# Designing a minibinder against ZapC

The target is cell division protein ZapC from Enterobacterales.

Target sequence: MNLKPDDCWQWHYDSEHDSVMLDFNDGSSFTSQFPSKMLIPDAFSSHPFCVEDATLFEQFAESCHQAPLDETQSRQLIINGLIAYRFLKPQMPKSWHFITRRQAIQPEVGEMVLTELTSNNEQALLMVVETNQQASLCVVAQPELLLNSGKSLYLGDAIKIMNDRLAAWQPEHVLVLEKVG

Starting binder: NSFEEVEEIHDELPEMLEKGASVEDIYEFAKSHGDKEIMLEFLEEMRVFYADHGNKDQAAEVEILIILLQ

Here is the predicted structure of the unmutated complex.
């Protein structure tokens, strides 16, 4: 990841694009993918990129480094993850797509986790952006997640899911080292 | 009663909740679109949503509905 958090970065809302933007110090901006109706009222004001944002940025960046994501995908996931954490309205869980496990895990913020669709047993990778004892707000950490309904979620899209639908994920390079060694 | 109809319910819920829809209003809306097993899953999702946002009375009301539906 070539981006490094900077206290000169700023959040703002751009009415022309109807999107929350993250402004960088070189004059470029990142455009969020969330519809404005999903955003809390505070999202429509300008805000400094604060220490808490920078801390989460680094946590998400570390997780992306372990995941099968290129630099462009990682940037998209990290920044939309920050927006989901900071500006997204409360989400209702959409757990009915996914297999219920006998034991719920308790994921941590920034953790990459797996979920599994009931219809075809395909697994999907998610990054946790906010969590409590029962459910986690996640962002999709792969190019596409095709839900049982035929609707697709894409990299950086948010989904809230009960923790008993989640499983721990291990990076493939860790598993490969164990087999070789 | 298909996954498409359940998805449509989920698409409408944020607006219903912002407008102050009661637990009963949301339950009757969802009941018209789902079978019992889907309704139990939906009610558990509602309970979690209300509990997460400090709406303990609504969460308790949903718990009663879960018991009665079973």

All structures and binding outcomes here are computed predictions; none comes from an experiment.

## Along the target's Met92 loop

Q: In binder helix 3, Phe49 rests on target Pro90, Gln91 and Met92, while Asp52 hydrogen-bonds to target Asn132 and pairs with Lys160. Would p.Phe49Gln with p.Asp52Ser outcompete the parent, meaning the best design so far?

A: No, it is predicted to lose heavily, with no reliable bound arrangement. Losing the aromatic ring, the charge or both may be responsible.

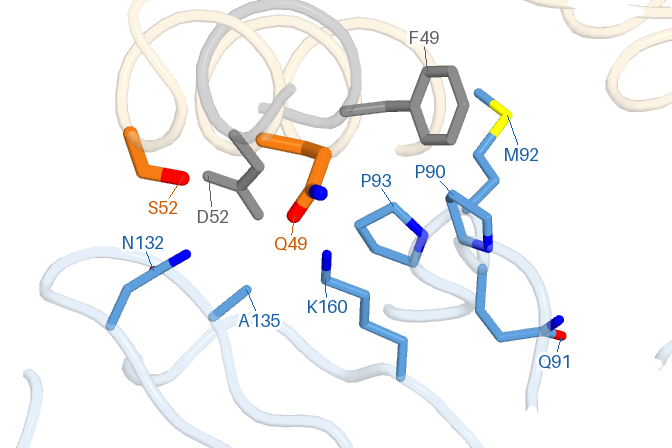
Replacements p.Phe49Gln and p.Asp52Ser, overlaid on the parent's pose near target Pro90, Met92 and Lys160, with old side chains gray, new ones orange and target residues blue. These views use one predicted model apiece and draw its polar contacts as dashes; only those that persist from model to model count as bonds in the text.

Q: The binder's Pro14, in helix 1, makes no lasting contact, and its Phe42, in helix 3, touches target Met92. How does binding respond to p.Pro14Val with p.Phe42Leu?

A: Predicted binding improves greatly, and this variant becomes the parent. Val14 reaches target Met92 and Leu42 meets Trp96, although binder Glu18 loses its salt bridge to Lys89. Removing proline may steady the helix, and leucine may fit better, but their contributions cannot be separated.

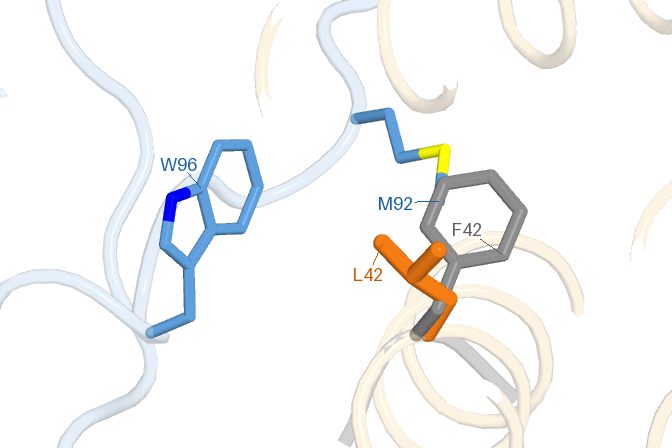
Replacement p.Phe42Leu beside target Met92 and Trp96.

Q: Binder Leu13, in helix 1, only grazes target Met92. Is p.Leu13Ile neutral?

A: No, it is predicted to help, and is carried forward. Ile13 packs against Met92, suggesting that branching nearer the backbone better suits this flexible, nonpolar neighbour.

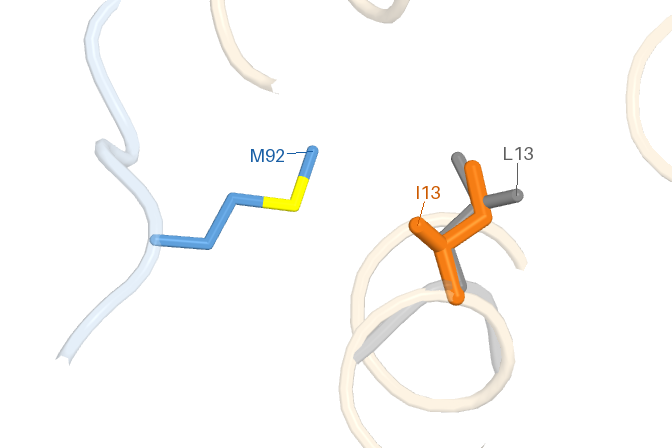
Replacement p.Leu13Ile beside target Met92.

Q: Binder Glu45, in helix 3, touches target Met92, Pro93 and Met162 and hydrogen-bonds to the backbone of Ser95 and Trp96. Would p.Glu45Gln beat the parent?

A: Plausibly not; they look evenly matched in the model, and the parent stays. Gln45 gives up Met162 and the bond to Trp96 but still bonds to Ser95. Hydrogen bonding probably matters more here than charge.

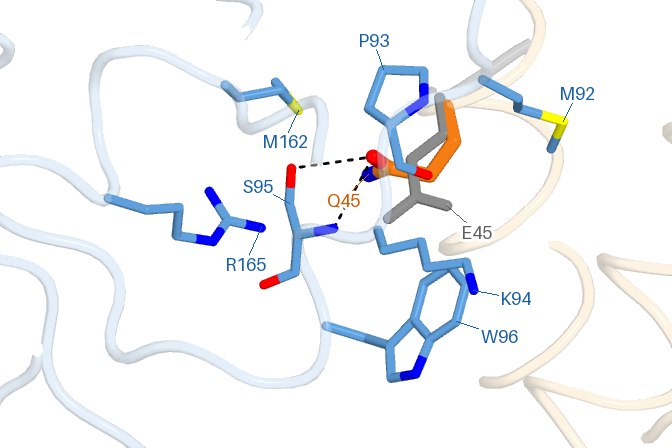
Replacement p.Glu45Gln among target Met92, Pro93, Ser95 and Trp96.

## Around target Trp96 and Pro90

Q: Binder Glu7, in helix 1, forms salt bridges with target Lys94 and Lys151 and hydrogen bonds with His97 and Ser149. Binder His10 touches Met92 and Lys94 and bonds to Pro93's backbone, while binder Glu44 touches Met162. What follows from p.Glu7Leu, p.His10Trp and p.Glu44Trp together?

A: Predicted binding is severely impaired, and no convincing complex emerges. Leucine cannot maintain glutamate's polar network, and the tryptophans may crowd the interface.

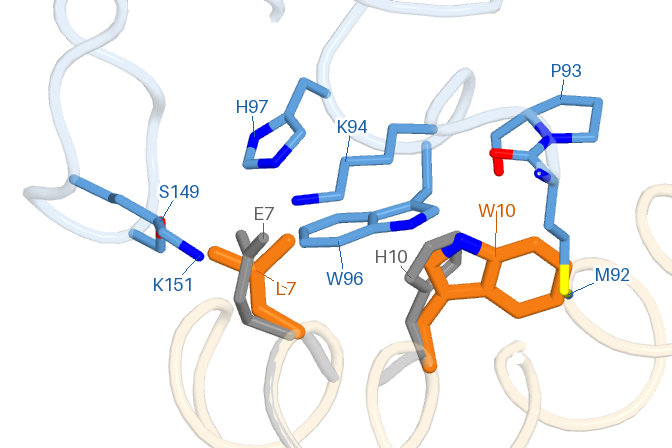
Replacements p.Glu7Leu and p.His10Trp, overlaid on the parent's pose near target Lys94, Trp96 and Lys151.

Q: Binder Glu7 and Glu45 make the polar contacts just described, and binder Met46 lies against target Met92. Is combining p.Glu7Gln, p.Glu45Met and p.Met46Leu neutral?

A: No, it is predicted to be strongly detrimental. Gln7 keeps its bond to His97 but forms no salt bridges, Met45 packs without hydrogen bonding, and Leu46 scarcely reaches Met92. Any of these losses could contribute.

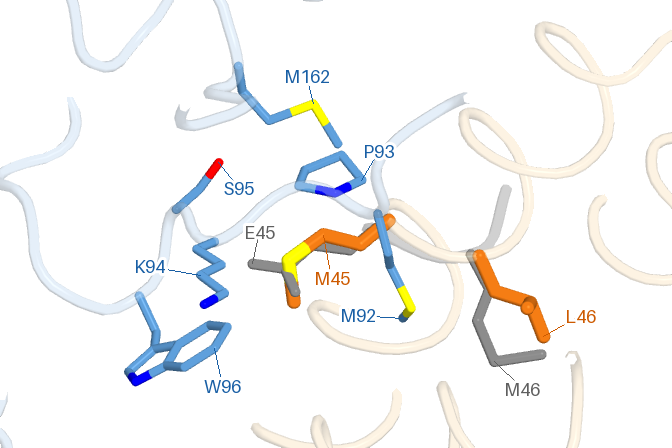
Replacements p.Glu45Met and p.Met46Leu near target Met92, Ser95 and Trp96.

Q: Binder Phe49 covers target Pro90, Gln91 and Met92. Would p.Phe49Trp outcompete the parent?

A: Plausibly not; the prediction is about level, and the parent stays. Trp49 touches only Met92, while binder His10 and Glu45 gain packing on Trp96. The larger ring seems to be accommodated by trading contacts.

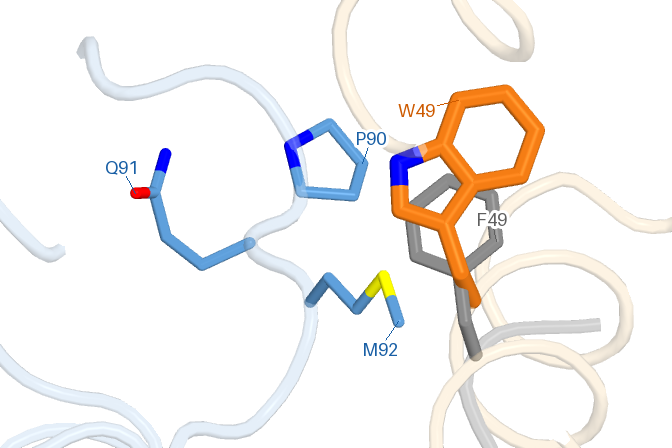
Replacement p.Phe49Trp beside target Pro90, Gln91 and Met92.

Q: Early in helix 1, binder Phe3 sits against target Trp96, Asn148 and Ser149. How would you characterise p.Phe3Leu?

A: Binding is predicted to weaken. Leu3 no longer reaches Ser149, binder Glu7 loses its bond to that serine, and binder Asp11 loses its salt bridge to Lys151. The broad ring may seat this end of the helix.

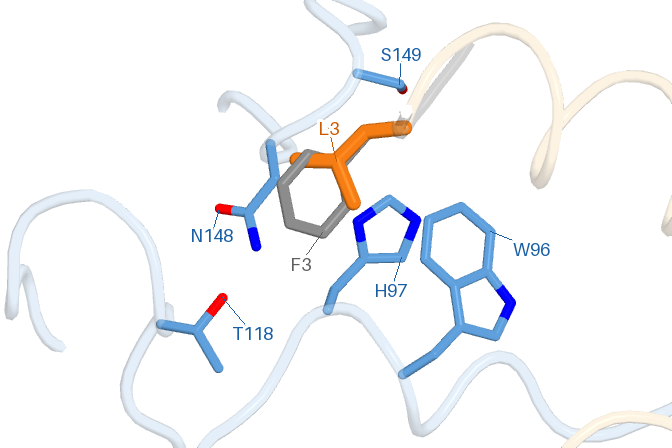
Replacement p.Phe3Leu near target Trp96, Asn148 and Ser149.

Q: Binder His10 contacts target Met92, Lys94 and Pro93's backbone, whereas Ala51, in binder helix 3, has no regular partner. Is p.His10Phe with p.Ala51Tyr neutral?

A: Yes, roughly neutral in the model, and neither is kept. Phe10 packs on target Met92, Pro93, Lys94 and Trp96, perhaps offsetting the lost hydrogen bond. Tyr51 merely brushes Gln134.

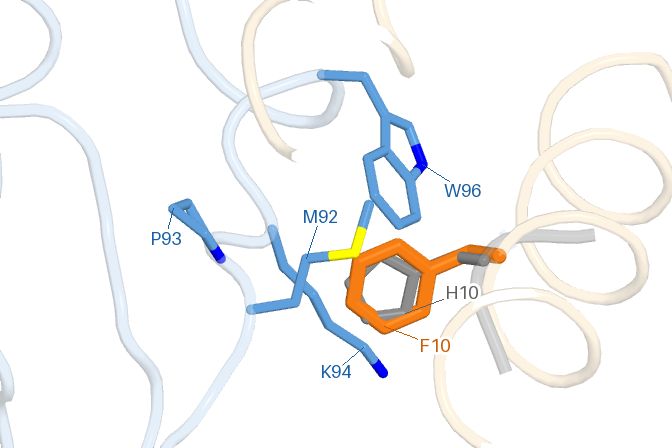
Replacement p.His10Phe among target Met92, Pro93, Lys94 and Trp96.

Q: Binder Glu7 engages the target's lysines, binder Glu41 bonds to Trp96's backbone and pairs with Arg165, and binder Leu42 skims Met92. Would p.Glu7Val, p.Glu41Pro and p.Leu42Phe together beat the parent?

A: No, this variant is expected to lose by a wide margin, with no dependable placement on the target. Both acidic side chains are gone, and proline may distort helix 3.

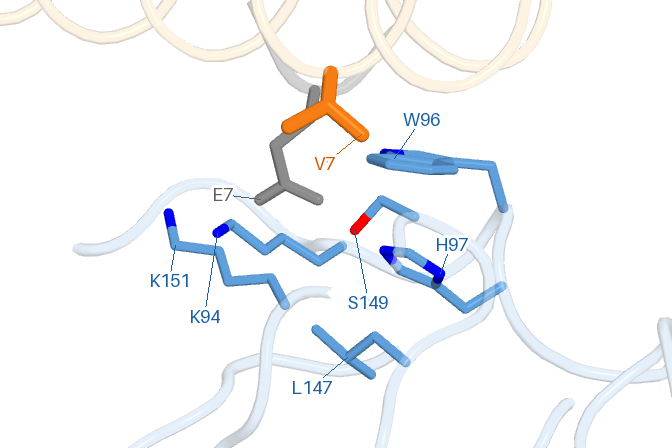
Replacement p.Glu7Val, overlaid on the parent's pose near target Lys94, His97 and Lys151.

## Helix 3 and its partners in helix 1

Q: Binder Arg47 lightly touches target Gln134, binder Phe49 covers Pro90 through Met92, and binder His53 meets Pro90. What is the effect of p.Arg47Gln, p.Phe49Trp and p.His53Asn?

A: Predicted binding improves, making this the parent. Gln47 and Asn53 keep their predecessors' contacts, while Trp49 covers Pro90 through Met92 and hydrogen-bonds to Pro90's backbone. Tryptophan alone gave no gain, so the accompanying replacements may help position its ring NH, or contribute independently.

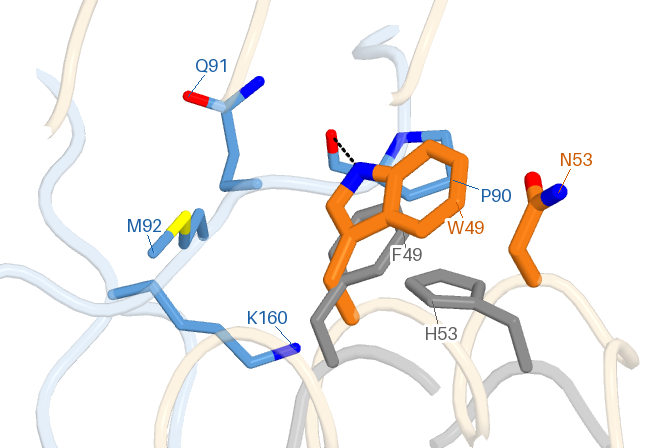
Replacements p.Phe49Trp and p.His53Asn near target Pro90, Gln91 and Met92.

Q: Binder His10 now bonds to the backbone of target Met92 and Pro93, and binder Leu42 packs on Met92. Is p.His10Phe with p.Leu42Phe neutral?

A: No, the predicted harm is large, and the model finds no trustworthy binding mode. Each phenylalanine appeared in an earlier modelled complex, so the rings may crowd each other, or this parent may depend more on histidine's bonds.

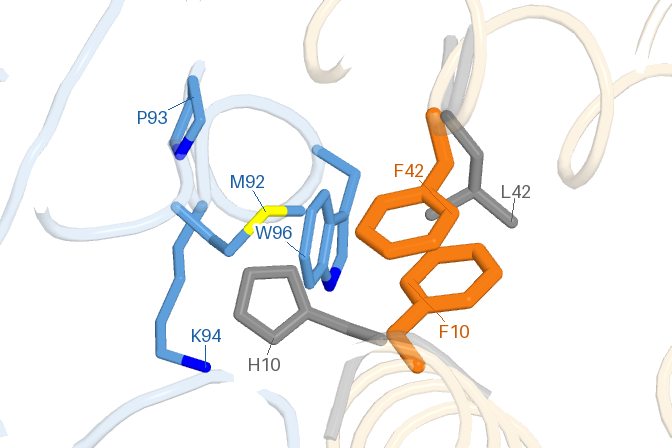
Replacements p.His10Phe and p.Leu42Phe near target Met92 and Trp96.

Q: Binder Glu7 pairs with target Lys94, binder Glu45 bonds to Ser95's backbone, and binder Val48 touches Pro93, Gln134 and Met162. Would p.Glu7Thr, p.Glu45Phe and p.Val48Ile together outcompete the parent?

A: No, the prediction is far poorer and gives no credible docking. Threonine is short and uncharged, and phenylalanine's ring cannot replace the backbone bond, though neither is isolated as the cause.

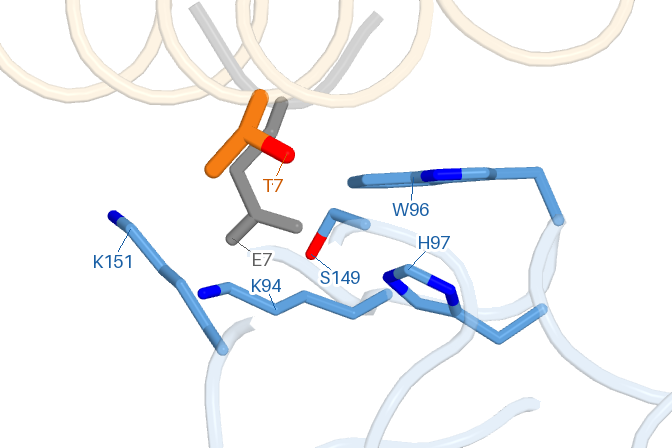
Replacement p.Glu7Thr, overlaid on the parent's pose near target Lys94, His97 and Ser149.

## Helices 1, 2 and 4

Q: Binder Ile64, in helix 4, has no persistent target contact. What does p.Ile64Glu do?

A: Predicted binding is essentially unchanged, and the parent stays. Glu64 also makes no lasting contact, which probably explains why so different a side chain is tolerated.

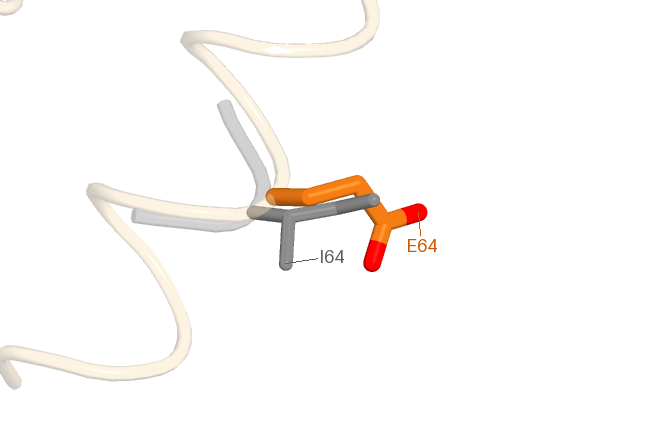
Replacement p.Ile64Glu, with no target residue close enough to draw.

Q: Binder Val6, in helix 1, touches target Trp96, while Glu24, in binder helix 2, has no steady partner. Is p.Val6Ile with p.Glu24Ala neutral?

A: Yes, the model rates it about equal, and it is not adopted. Ile6 still touches Trp96 and Ala24 stays clear of the target, so the extra carbon at position 6 apparently adds little.

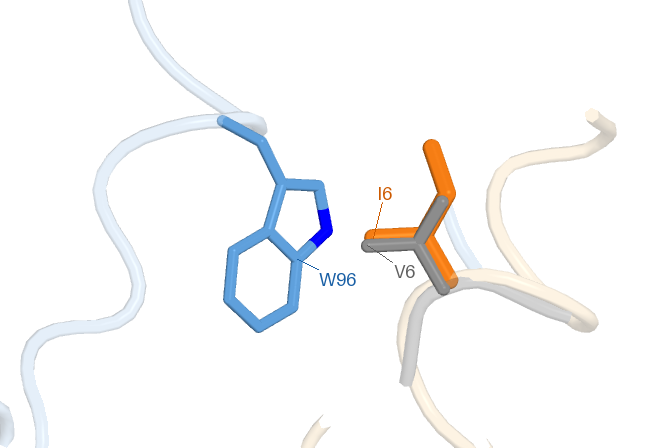
Replacement p.Val6Ile beside target Trp96.

Q: Binder Val6 meets target Trp96, but binder Phe29 (helix 2) and Glu63 (helix 4) lack regular target contacts. Would p.Val6Ile with p.Phe29Tyr and p.Glu63Gln beat the parent?

A: Plausibly not; a near tie is predicted, so the parent remains. Ile6 again preserves the packing, and Tyr29 and Gln63 find no stable partners.

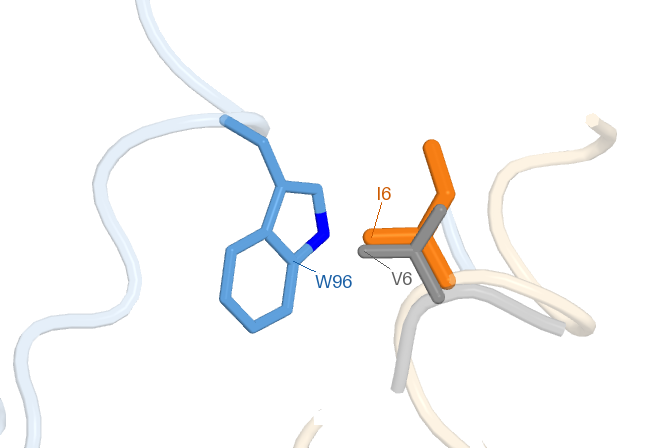
Replacement p.Val6Ile next to target Trp96.

## Beside target Pro93 and Trp96

Q: Binder Val48 nestles against target Pro93, Gln134 and Met162. How does p.Val48Gln affect binding?

A: Binding is predicted to suffer. Gln48 keeps Pro93 and Met162 but trades Gln134 for Ala135, and binder Met46 loses Met92. A long polar side chain probably suits this largely nonpolar spot less well than compact valine.

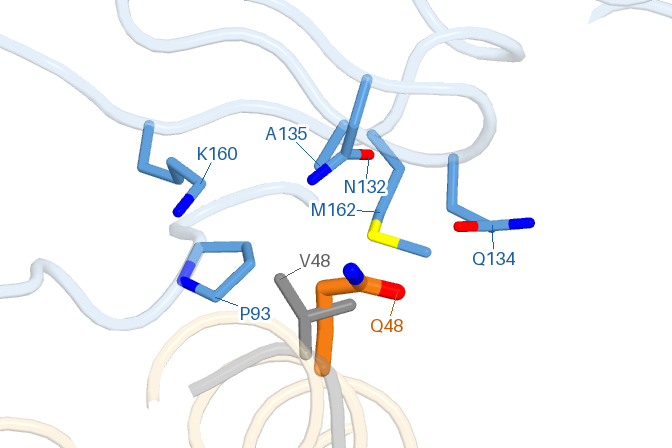
Replacement p.Val48Gln among target Pro93, Gln134, Ala135 and Met162.

Q: Binder His10 bonds to the backbone of target Met92 and Pro93, and binder Glu41 bonds to Trp96's backbone and pairs with Arg165. Is p.His10Ile with p.Glu41Trp neutral?

A: No, a large loss is predicted. Ile10 touches Met92 and Trp96, and Trp41 touches Trp96, but their predecessors' polar interactions vanish. Since Phe10 was once tolerated, losing the ring at position 10 or the acid at 41 may matter most.

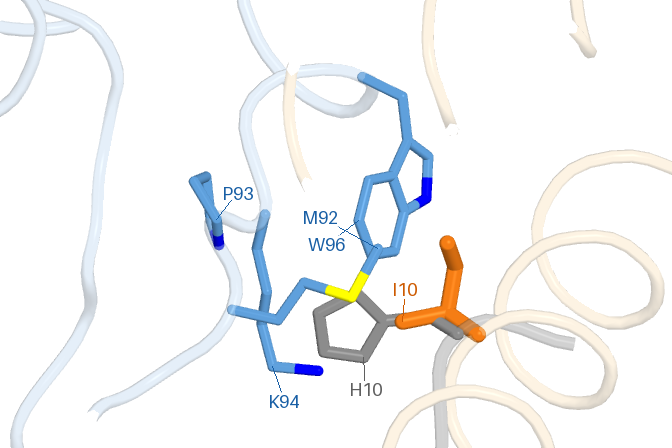
Replacement p.His10Ile near target Met92, Pro93 and Trp96.

## What ZapC wants from a binder

The best design carries p.Leu13Ile, p.Pro14Val, p.Phe42Leu, p.Arg47Gln, p.Phe49Trp and p.His53Asn. It is predicted to bind far better than the start, with a confidently modelled interface.

Final binder: NSFEEVEEIHDEIVEMLEKGASVEDIYEFAKSHGDKEIMLELLEEMQVWYADNGNKDQAAEVEILIILLQ

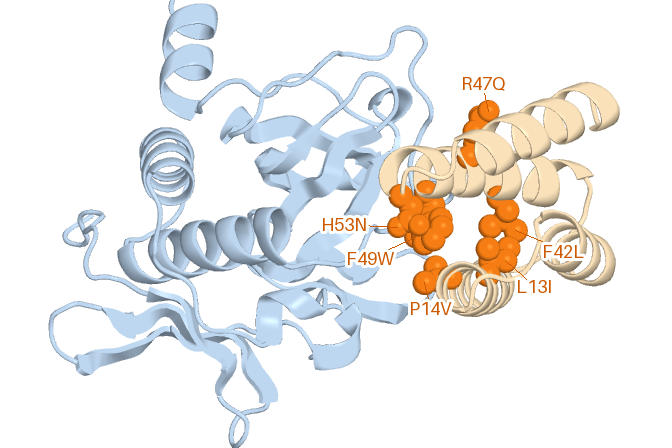
The final complex, with the target pale blue, the binder pale orange and side chains that differ from the start as orange spheres.

The predictions favor binder helices 1 and 3 enclosing the target loop from Pro90 to His97. Target Met92 is best served by nonpolar binder residues: Ile13, Val14, Leu42 and Met46. The binder also benefits from an aromatic ring at position 3 against Trp96, compact valine at 48 against Pro93, and an aromatic at 49, preferably tryptophan alongside Gln47 and Asn53.

Around this packing, the predictions favor keeping binder Glu7, Glu41 and Asp52 opposite target Lys94, Arg165 and Lys160, although these acids were only replaced in combinations. Histidine at 10 and glutamate or glutamine at 45 supply hydrogen bonds to the loop's backbone. Position 6 accepts valine or isoleucine, and the tested sites in helices 2 and 4 matter little.

The predictions argue against shrinking Phe3, putting glutamine at 48, pairing phenylalanines at 10 and 42, or trading several polar contacts for hydrophobic bulk.